# Paired mutations in a minibinder against a HipA N-terminal subdomain 1 protein

The target is the bacterial HipA N-terminal subdomain 1 domain-containing protein, and the binder is a minibinder of 71 residues.

Target sequence: MPHKLKVWLFNEPVGTLGLVNGRLSFEYAQEWLQNPQAMAISCALPLQAATFDDHLSRPFFAGLLPEGKMRQLIAQQLHVSGQNDFALLDHLGGECAGAISLLEQGQQHSVLGQTMGHPV

Starting binder sequence: MSVKELLKLWKEEESKHFDEYLEEVKELAKKFTEEQLKLFEKFFEQSEIYLEKGKVDKSSVYRYFKAQVEA

In silico complex, binder last:
């Protein structure tokens, strides 16, 4: 299982979500911070070079996941704990591509110029 | 039920709530700081562009709004 996921905001790679000792951490990419068009992914995660600890990171990223019974059903079918936010983000972040996407390191973002997920 | 079918149901359920949450966010925006308002306006503007072009769906925009409110 990966320990890092690349975070995309629409078509832009903005940072990295990591897992260390069961704790989430988020860091903006330096290239994003230097981009004059940059925007924060959340008011709780303002543009800064320093990493965000689990306390600051988890509410936003966990909020992207299914809740309640739907979360339980999906986690059961994926064979992951419904309590494992990072594993769920890993499984769901790339297949539910959208405004916020989370992809494994080395995985290509399939947006503009590709047929996957586009109307034909 | 397969994972693929569950994800489809999840996306459909979130899409049903999109308009309701958008109106709720507009009410909450009356209490936003200037920084919060600028961020939501930028995100909303980009979301409309991507939605019109079919590059994102309402489910993903809803997830962003939900995550912002819960964070």
């Amino acid at each position: 299982m990966p320990h890092k996921l690349k975070v995309w905001l629409f078509n832009e790679p903005v940072g990295t979500l990591g897992l260390v000792n069961g704790r989430l951490s988020f860091e903006y990419a330096q290239e994003w911070l230097q981009n004059p068009q940059a925007m924060a992914i959340s008011c709780a995660l303002p543009l800064q070079a320093a990493t965000f600890d689990d306390h600051l990171s988890r509410p936003f990223f966990a909020g992207l996941l299914p809740e309640g019974k739907m979360r339980q059903l999906i986690a059961q079918q994926l064979h992951v704990s419904g309590q494992n936010d990072f594993a769920l983000l890993d499984h769901l972040g790339g297949e539910c591509a959208g405004a916020i996407s989370l992809l494994e390191q080395g995985q290509q973002h399939s947006v503009l110029g590709q047929t996957m997920g586009h109307p034909v | 039920m397969s994972v693929k079918e569950l994800l489809k149901l999840w996306k459909e359920e979130e899409s049903k709530h999109f308009d309701e949450y958008l109106e709720e966010v507009k009410e909450l925006a009356k209490k936003f700081t200037e920084e919060q308002l600028k961020l939501f306006e930028k995100f909303f503007e980009q979301s409309e562009i991507y939605l019109e072009k079919g590059k994102v769906d309402k489910s993903s925009v809803y997830r962003y709004f939900k995550a912002q409110v819960e964070a």

Every structure, contact and outcome described here is a computed prediction; none has been measured.

## 1. Tyr50Asn and Ala71Leu

The first variant changes the starting design at two places. Tyr50, on the binder's helix 2, rests against the target's Phe10. Ala71, at the binder's C-terminal end, touches the target's Pro59 and Phe60. Together the mutations are expected to make little difference, and the starting design remains the running best. Asn50 still reaches Phe10, whereas Leu71 finds no lasting contact. A larger greasy side chain probably gains nothing at this loose chain end.

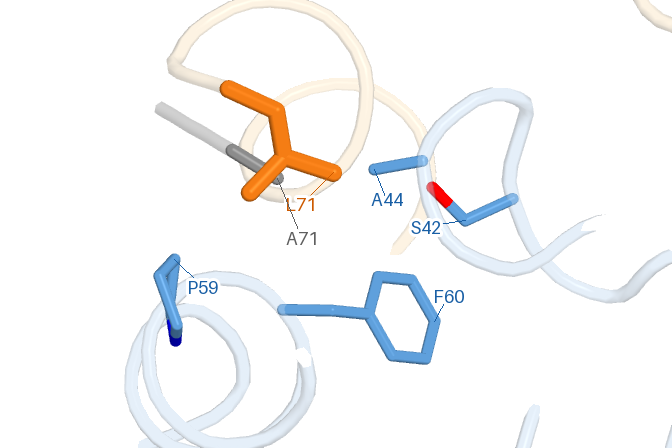
Close-up of Ala71Leu, with the old side chain in gray, the new one in orange and the target's Ser42, Ala44, Pro59 and Phe60 in blue. These views use one predicted model apiece and draw its polar contacts as dashes; the description keeps to bonds found in a majority of the models.

## 2. Gln36Glu and Lys42Arg

Both mutations lie on the binder's helix 2. Gln36 sits against the target's Cys43, and Lys42 lies along the target's Met39. The pair is expected to help, so both mutations are carried forward in a new running best. Glu36 keeps its place by Cys43. Arg42 stays on Met39 and adds hydrogen bonds from its side chain to the target backbone at Gln37 and Ala38. Those bonds may account for the gain, though Gln36Glu cannot be ruled out as a contributor.

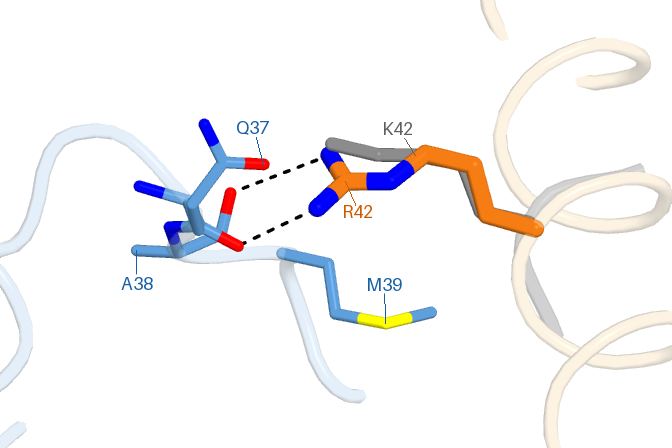
Close-up of Lys42Arg beside the target's Gln37, Ala38 and Met39.

## 3. Leu39Phe and Tyr50Lys

In the running best, the binder's Leu39 nestles among the target's Met39, Ala40, Ser42 and Cys43, while Tyr50 again covers the target's Phe10. Replacing them with Phe and Lys is expected to hurt badly, and the running best is unchanged. The model does not settle on a trustworthy placement for this variant, so no new contacts can be read from it, and the contacts offer no explanation for the loss.

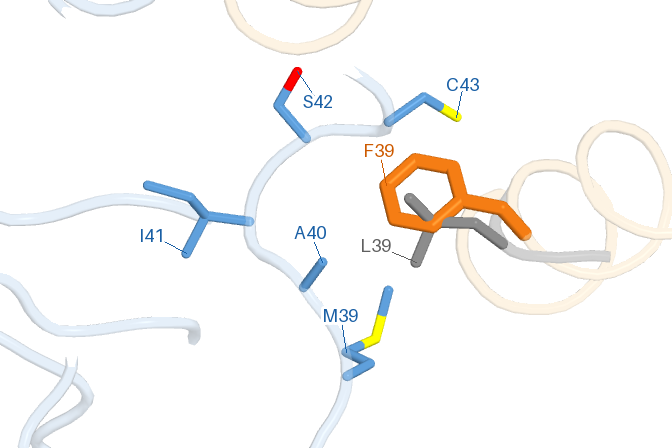
Close-up of Leu39Phe with the target's Met39, Ala40, Ile41, Ser42 and Cys43.

## 4. Val3Asn and Val56Ile

Val3, near the start of the binder's helix 1, packs against the target's Gln77 and Leu78. Val56, in the loop before helix 3, touches the target's Phe10 and Gly98. This combination is expected to hurt, and neither mutation is kept. Ile56 holds both of the old loop contacts. Asn3 forms a hydrogen bond with Gln77 but gives up Leu78, so a polar side chain may be a poor exchange for a greasy one here.

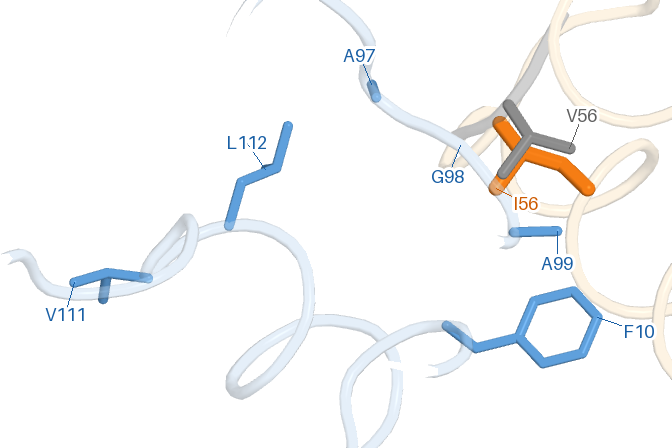
Close-up of Val56Ile near the target's Phe10, Ala97, Gly98, Ala99, Val111 and Leu112.

## 5. Leu6Val and Tyr50Lys

Leu6, on the binder's helix 1, fits against the target's Met70, Leu73, Ile74 and Gln77; Tyr50 sits on the target's Phe10. A large loss is predicted when the two become Val and Lys, and the running best stands. Val6 no longer reaches Met70, and the neighboring binder residue Leu7 comes away from the target's Leu92. Lys50 still touches Phe10. The shorter Val probably fills the greasy patch less well, but the share due to Lys50 is unknown.

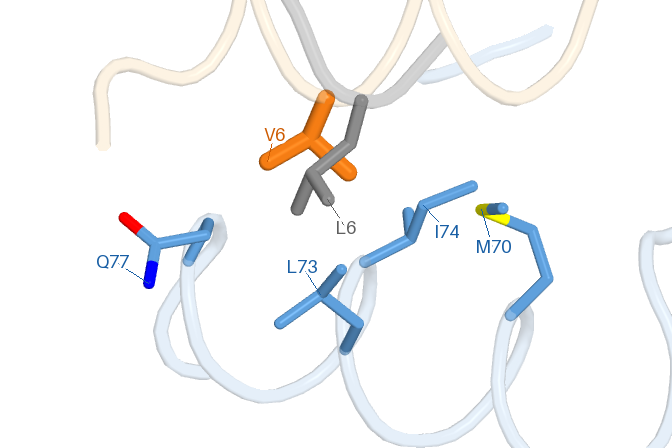
Close-up of Leu6Val against the target's Met70, Leu73, Ile74 and Gln77.

## 6. Arg42Tyr and Gln68Met

The binder's Arg42, on helix 2, hydrogen-bonds to the target backbone at Gln37 and Ala38 and lies on Met39. Gln68, on helix 3, hydrogen-bonds to the target's Ser42 and to the backbone at Ile41 and Cys43. The double change is expected to hurt, leaving the running best in place. Tyr42 keeps only Met39, and Met68 makes just faint contact with Ile41, Ser42 and Phe60. The likely cost is the hydrogen bonds lost at both positions.

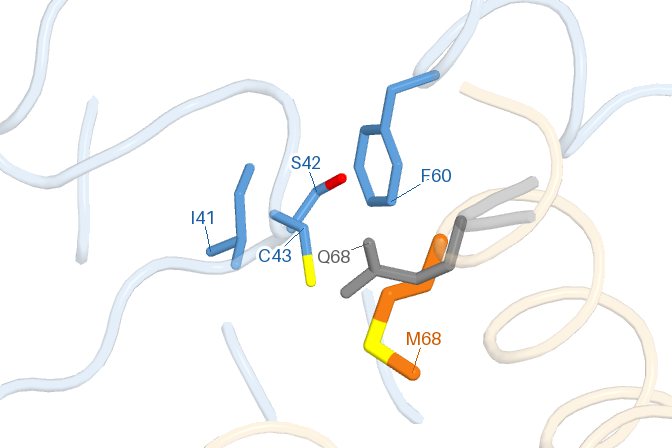
Close-up of Gln68Met with the target's Ile41, Ser42, Cys43 and Phe60.

## 7. Leu9Met and Arg63Pro

Leu9, on the binder's helix 1, only grazes the target's Met70. Arg63, on helix 3, does much more: it hydrogen-bonds to the target backbone at Gly63 and Leu65, pairs its charge with Glu67 and packs on Leu64. Substituting Met and Pro is expected to hurt severely, and the running best does not change. Met9 packs more firmly on Met70, but Pro63 retains only Leu64. Pro has no charge to offer Glu67, which may be part of the reason.

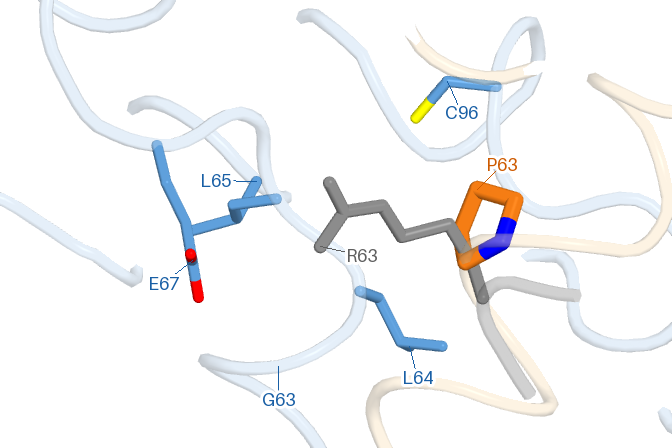
Close-up of Arg63Pro near the target's Gly63, Leu64, Leu65, Glu67 and Cys96.

## 8. Val3Leu and Phe43Ile

Val3 packs on the target's Gln77 and Leu78, as before. Phe43, on the binder's helix 2, spreads over the target's Leu9, Phe10, Met39 and Ala99. With Leu and Ile in their places the design is expected to be hurt, and it is set aside. Leu3 keeps both old contacts, while Ile43 keeps Leu9 and Met39 but loses Phe10 and Ala99. Ile is smaller than Phe and not aromatic, so it probably covers less of this surface.

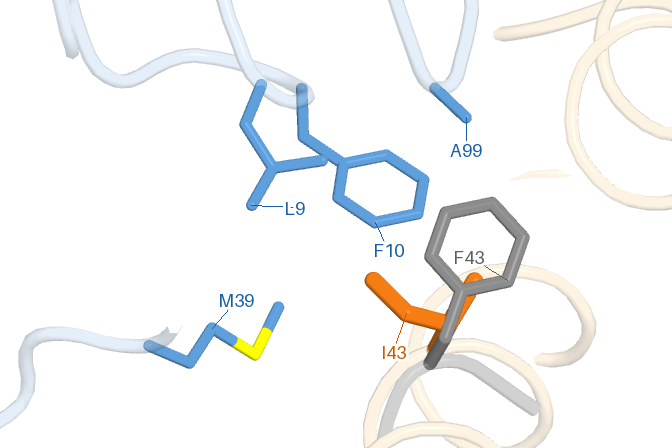
Close-up of Phe43Ile with the target's Leu9, Phe10, Met39 and Ala99.

## 9. Leu6Val and Asp57Met

Here Leu6Val returns with a different partner. Leu6 packs on the target's Met70, Leu73, Ile74 and Gln77, while Asp57, in the loop before the binder's helix 3, comes only lightly against the target's Ala97. The pair is expected to hurt, and the running best holds. Val6 again misses Met70. Met57 makes no more than slight contact with Ala97 and Met116. The smaller Val may once more leave the greasy patch underfilled.

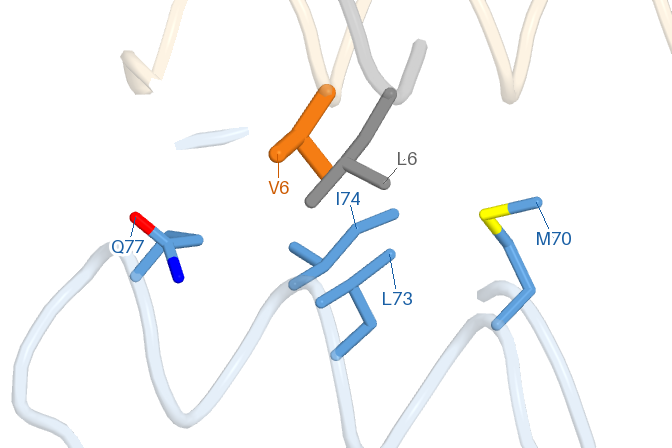
Close-up of Leu6Val near the target's Met70, Leu73, Ile74 and Gln77.

## 10. Trp10Arg and Phe32Arg

Trp10, on the binder's helix 1, lies over the target's Leu65, Pro66 and Met70. Phe32, in the loop before helix 2, packs on the target's Cys43. Changing both to Arg is expected to help greatly, and this variant becomes the running best with both mutations retained. Arg10 hydrogen-bonds to the target backbone at Leu64 and Leu65 and still packs on Pro66; Arg32 has only slight contact with Cys43. The new polar bonds of Arg10 are a plausible source of the gain, but the two mutations are not separated.

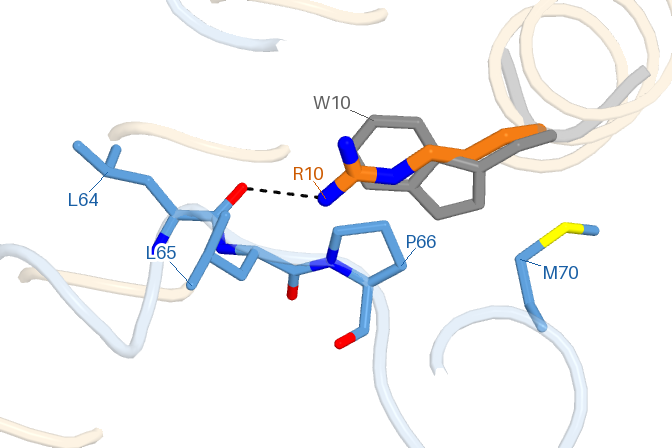
Close-up of Trp10Arg with the target's Leu64, Leu65, Pro66 and Met70.

## 11. Val3Asn and Leu39Phe

Both mutations have appeared before, with other partners. In the new running best, Val3 packs on the target's Gln77 and Leu78, and Leu39 on the target's Cys43. Combining them is expected to hurt badly, so the running best is untouched. Asn3 touches Ile74 and Gln77 and loses Leu78. Phe39 gathers more neighbors than Leu did, namely Met39, Ala40, Ser42 and Cys43, yet Arg10 and Arg42 each lose a hydrogen bond to the target backbone. The bulk of Phe may disturb the fit around it.

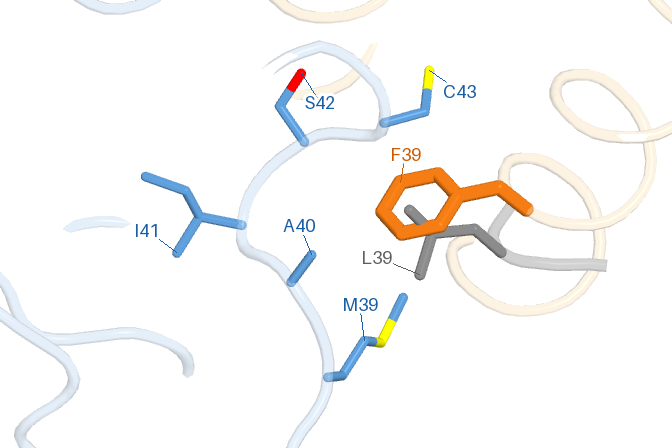
Close-up of Leu39Phe with the target's Met39, Ala40, Ile41, Ser42 and Cys43.

## 12. Leu6Val and Gln68His

Leu6 now packs on the target's Met70, Leu73 and Ile74. Gln68 hydrogen-bonds to the target's Ser42 and to the backbone at Ile41, and also lies against Phe60. For Val and His together, the prediction is a heavy loss, and neither is adopted. Val6 keeps all three of its neighbors this time. His68 packs on Ser42 and Cys43 but makes none of the former hydrogen bonds, which is the clearest change in the contacts and perhaps the main cost.

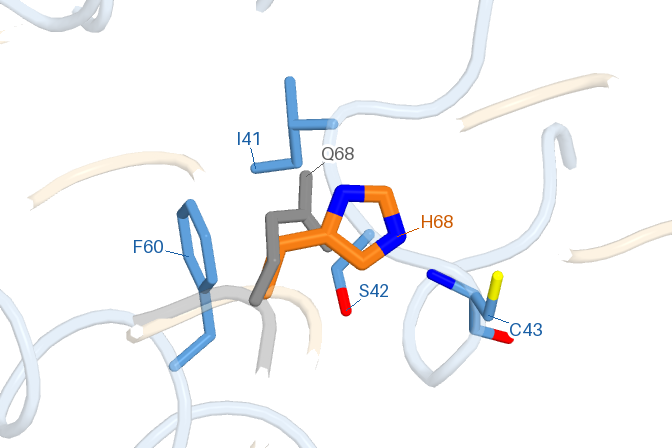
Close-up of Gln68His beside the target's Ile41, Ser42, Cys43 and Phe60.

## 13. Leu6Val and Arg10Trp

This variant puts Trp back at position 10 and shortens Leu6. Leu6 packs on the target's Met70, Leu73 and Ile74; Arg10 hydrogen-bonds to the target backbone at Leu64 and Leu65 and packs on Pro66. The two mutations are expected to hurt substantially, and Arg10 stays in the running best. Val6 loses Met70 but touches Gln77. Trp10 covers Pro66, Met70, Ile74 and Leu92 without either hydrogen bond, so its broad greasy contact does not seem to make up for the missing polar ones.

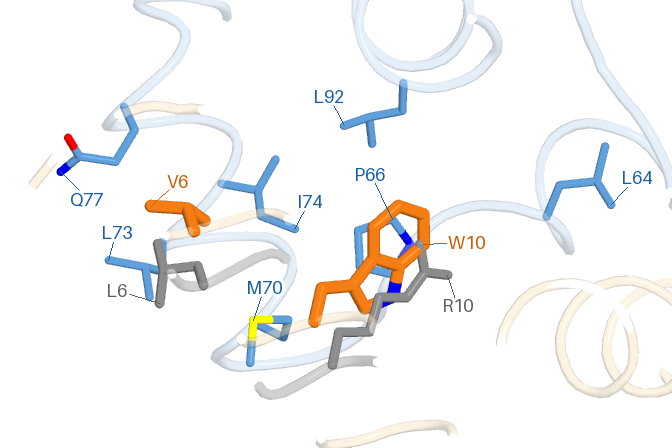
Close-up of Arg10Trp and Leu6Val with the target's Leu64, Pro66, Met70, Leu73, Ile74, Gln77 and Leu92.

## 14. Arg10Trp and Ser60Gly

Arg10 is again replaced by Trp, giving up the same two backbone hydrogen bonds at Leu64 and Leu65. Ser60, at the start of the binder's helix 3, packs on the target's Gly98 and hydrogen-bonds to the backbone of Ala99. This pairing, too, is expected to hurt a great deal, and the running best remains. Trp10 settles on Leu65, Pro66 and Met70. Gly60 is left with faint contacts to Ala97, Gly98 and Ala99. Gly has no side chain to form the old bond, so both sites probably lose polar anchoring.

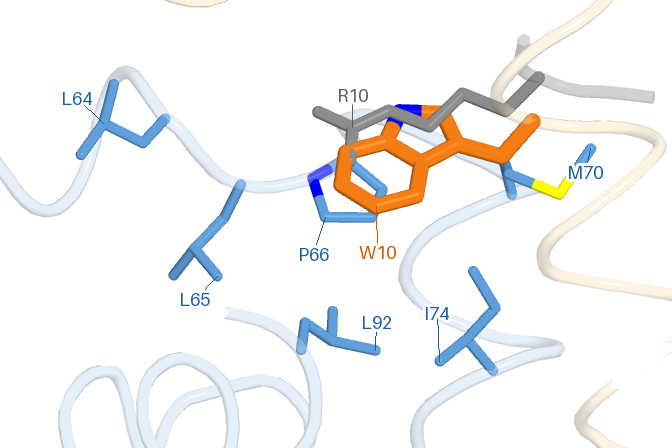
Close-up of Arg10Trp near the target's Leu64, Leu65, Pro66, Met70, Ile74 and Leu92.

## 15. Lys11Leu and Leu39Phe

Lys11, on the binder's helix 1, comes only lightly near the target's Glu95, and Leu39 packs on the target's Cys43. Changing them to Leu and Phe is expected to hurt strongly, and the running best is retained. Leu11 has no stable partner on the target. Phe39 again touches Met39, Ala40, Ser42 and Cys43, while Arg42 loses its hydrogen bond to the backbone of Ala38. As before, Phe may be too bulky here, although Lys11Leu could also contribute.

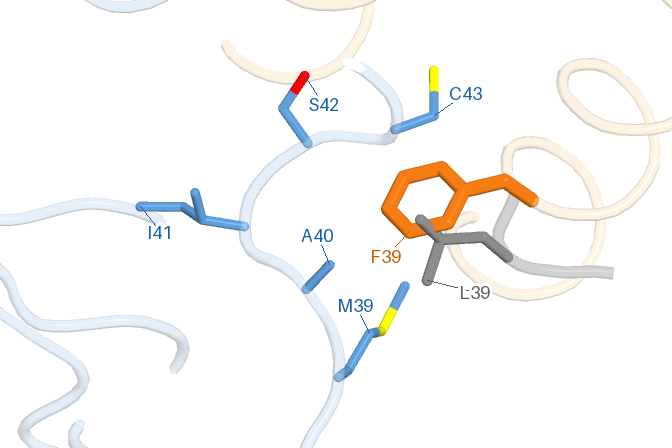
Close-up of Leu39Phe with the target's Met39, Ala40, Ile41, Ser42 and Cys43.

## 16. Lys11His and Ala67Ile

Lys11 has its slight contact with the target's Glu95. Ala67, on the binder's helix 3, fits closely against the target's Phe60, Gly63 and Leu64. Exchanging them for His and Ile is expected to hurt sharply, and the running best is kept. His11 only brushes Cys96. Ile67 touches the same three residues as Ala67, so its own contacts do not explain the loss. Elsewhere the binder's Tyr64 comes away from Leu9 and Ala99, possibly because the bulkier Ile crowds a tight site.

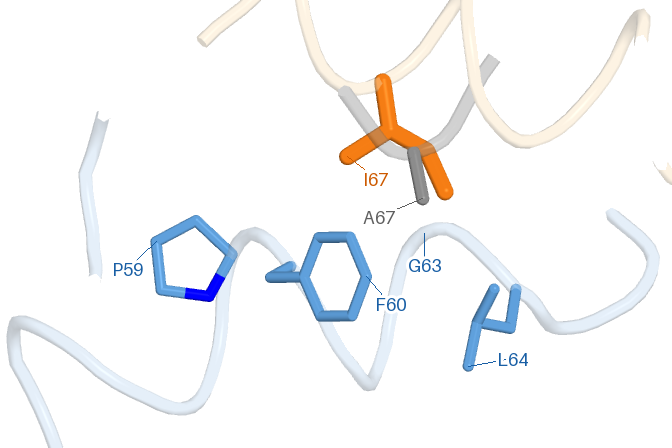
Close-up of Ala67Ile with the target's Pro59, Phe60, Gly63 and Leu64.

## 17. Lys55Arg and Lys66Ala

Lys55, in the loop before the binder's helix 3, makes weak contact with the target's Ala97 and Val111. Lys66, on helix 3, hydrogen-bonds to the target backbone at Gly63 and forms a salt bridge with Glu67. The combined change is expected to hurt severely, and the running best stays. Arg55 comes only slightly near Asn11, Ala66 has no steady partner, and the whole binder shifts on the target. Losing the charge that faces Glu67 is a likely factor.

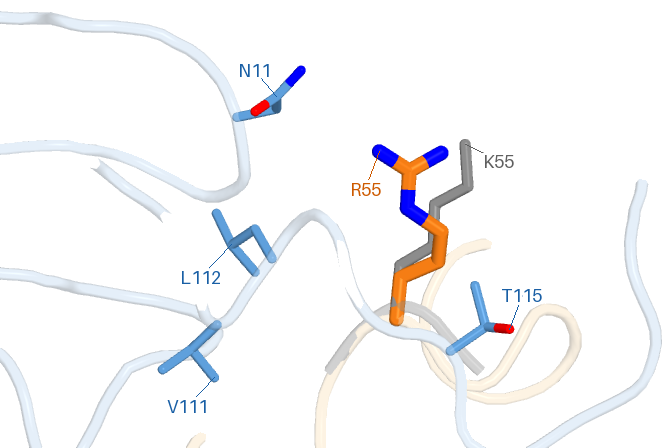
Close-up of Lys55Arg near the target's Asn11, Val111, Leu112 and Thr115.

## 18. Leu6Arg and Leu7Ala

Both mutations fall on the binder's helix 1. Leu6 packs on the target's Met70, Leu73 and Ile74, and Leu7 on the target's Leu92. Their replacement is expected to hurt heavily, and the running best is not displaced. Arg6 still reaches all three neighbors and adds a hydrogen bond to Gln77. Ala7 loses Leu92 and has only slight contact with Glu95. A charge among greasy side chains and a shortened neighbor are both plausible costs, and they cannot be told apart.

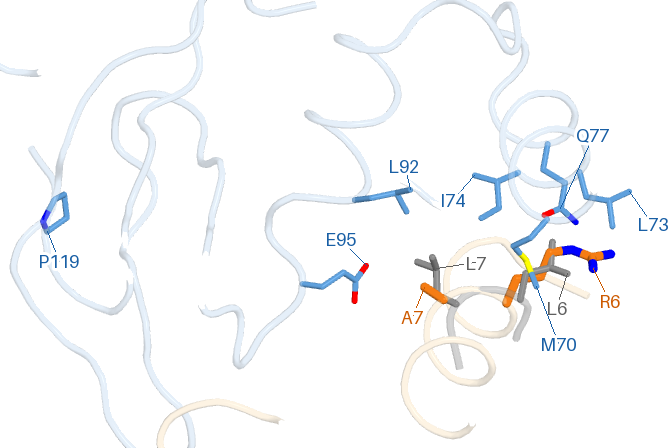
Close-up of Leu6Arg and Leu7Ala with the target's Met70, Leu73, Ile74, Gln77, Leu92, Glu95 and Pro119.

## The best design

The best design overall is the variant with Trp10Arg and Phe32Arg, which also carries the earlier Gln36Glu and Lys42Arg. It is predicted to be far better than the starting design.

Final binder sequence: MSVKELLKLRKEEESKHFDEYLEEVKELAKKRTEEELKLFERFFEQSEIYLEKGKVDKSSVYRYFKAQVEA

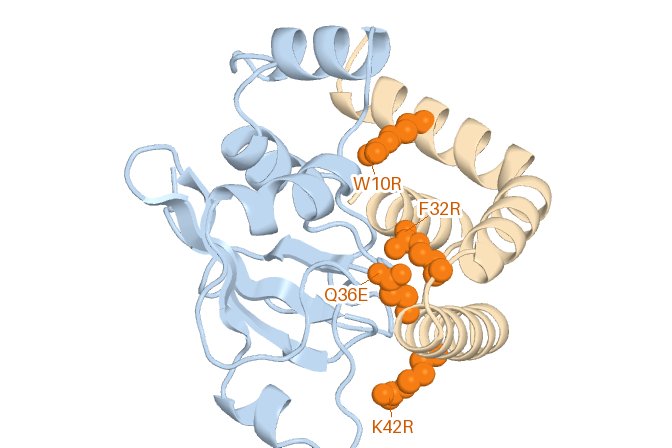
The whole final complex, with the target in pale blue, the binder in pale orange and the side chains that differ from the start as orange spheres.

## What this target wants from a binder

The predictions favor a greasy face on helix 1. Leu6 suits the patch formed by the target's Met70, Leu73 and Ile74, and every variant with Val or Arg there is expected to hurt, though always alongside another mutation. Val3 does better than Asn or Leu under the same caveat. At position 10, Arg is favored over Trp, apparently for its hydrogen bonds to the target backbone at Leu64 and Leu65.

On helix 2, Leu39 should stay: Phe is predicted to hurt badly with three different partners. Arg42 serves the target backbone around Gln37 and Ala38, and the broad aromatic Phe43 appears preferable to Ile.

Helix 3 calls for polar and charged side chains at set points: Ser60 near Ala99, Gln68 near Ile41 and Ser42, and the positive Arg63 and Lys66 near Glu67. Between them, Ala67 is best left small.

What the predictions advise against is trading these hydrogen bonds or charges for greasy bulk, and shortening or charging the greasy contacts of helix 1. Tyr50 and Ala71 tolerate one joint change, but Lys at position 50 appears only in variants expected to hurt. Because the mutations came in pairs, each of these preferences is a well-supported guess rather than an isolated effect.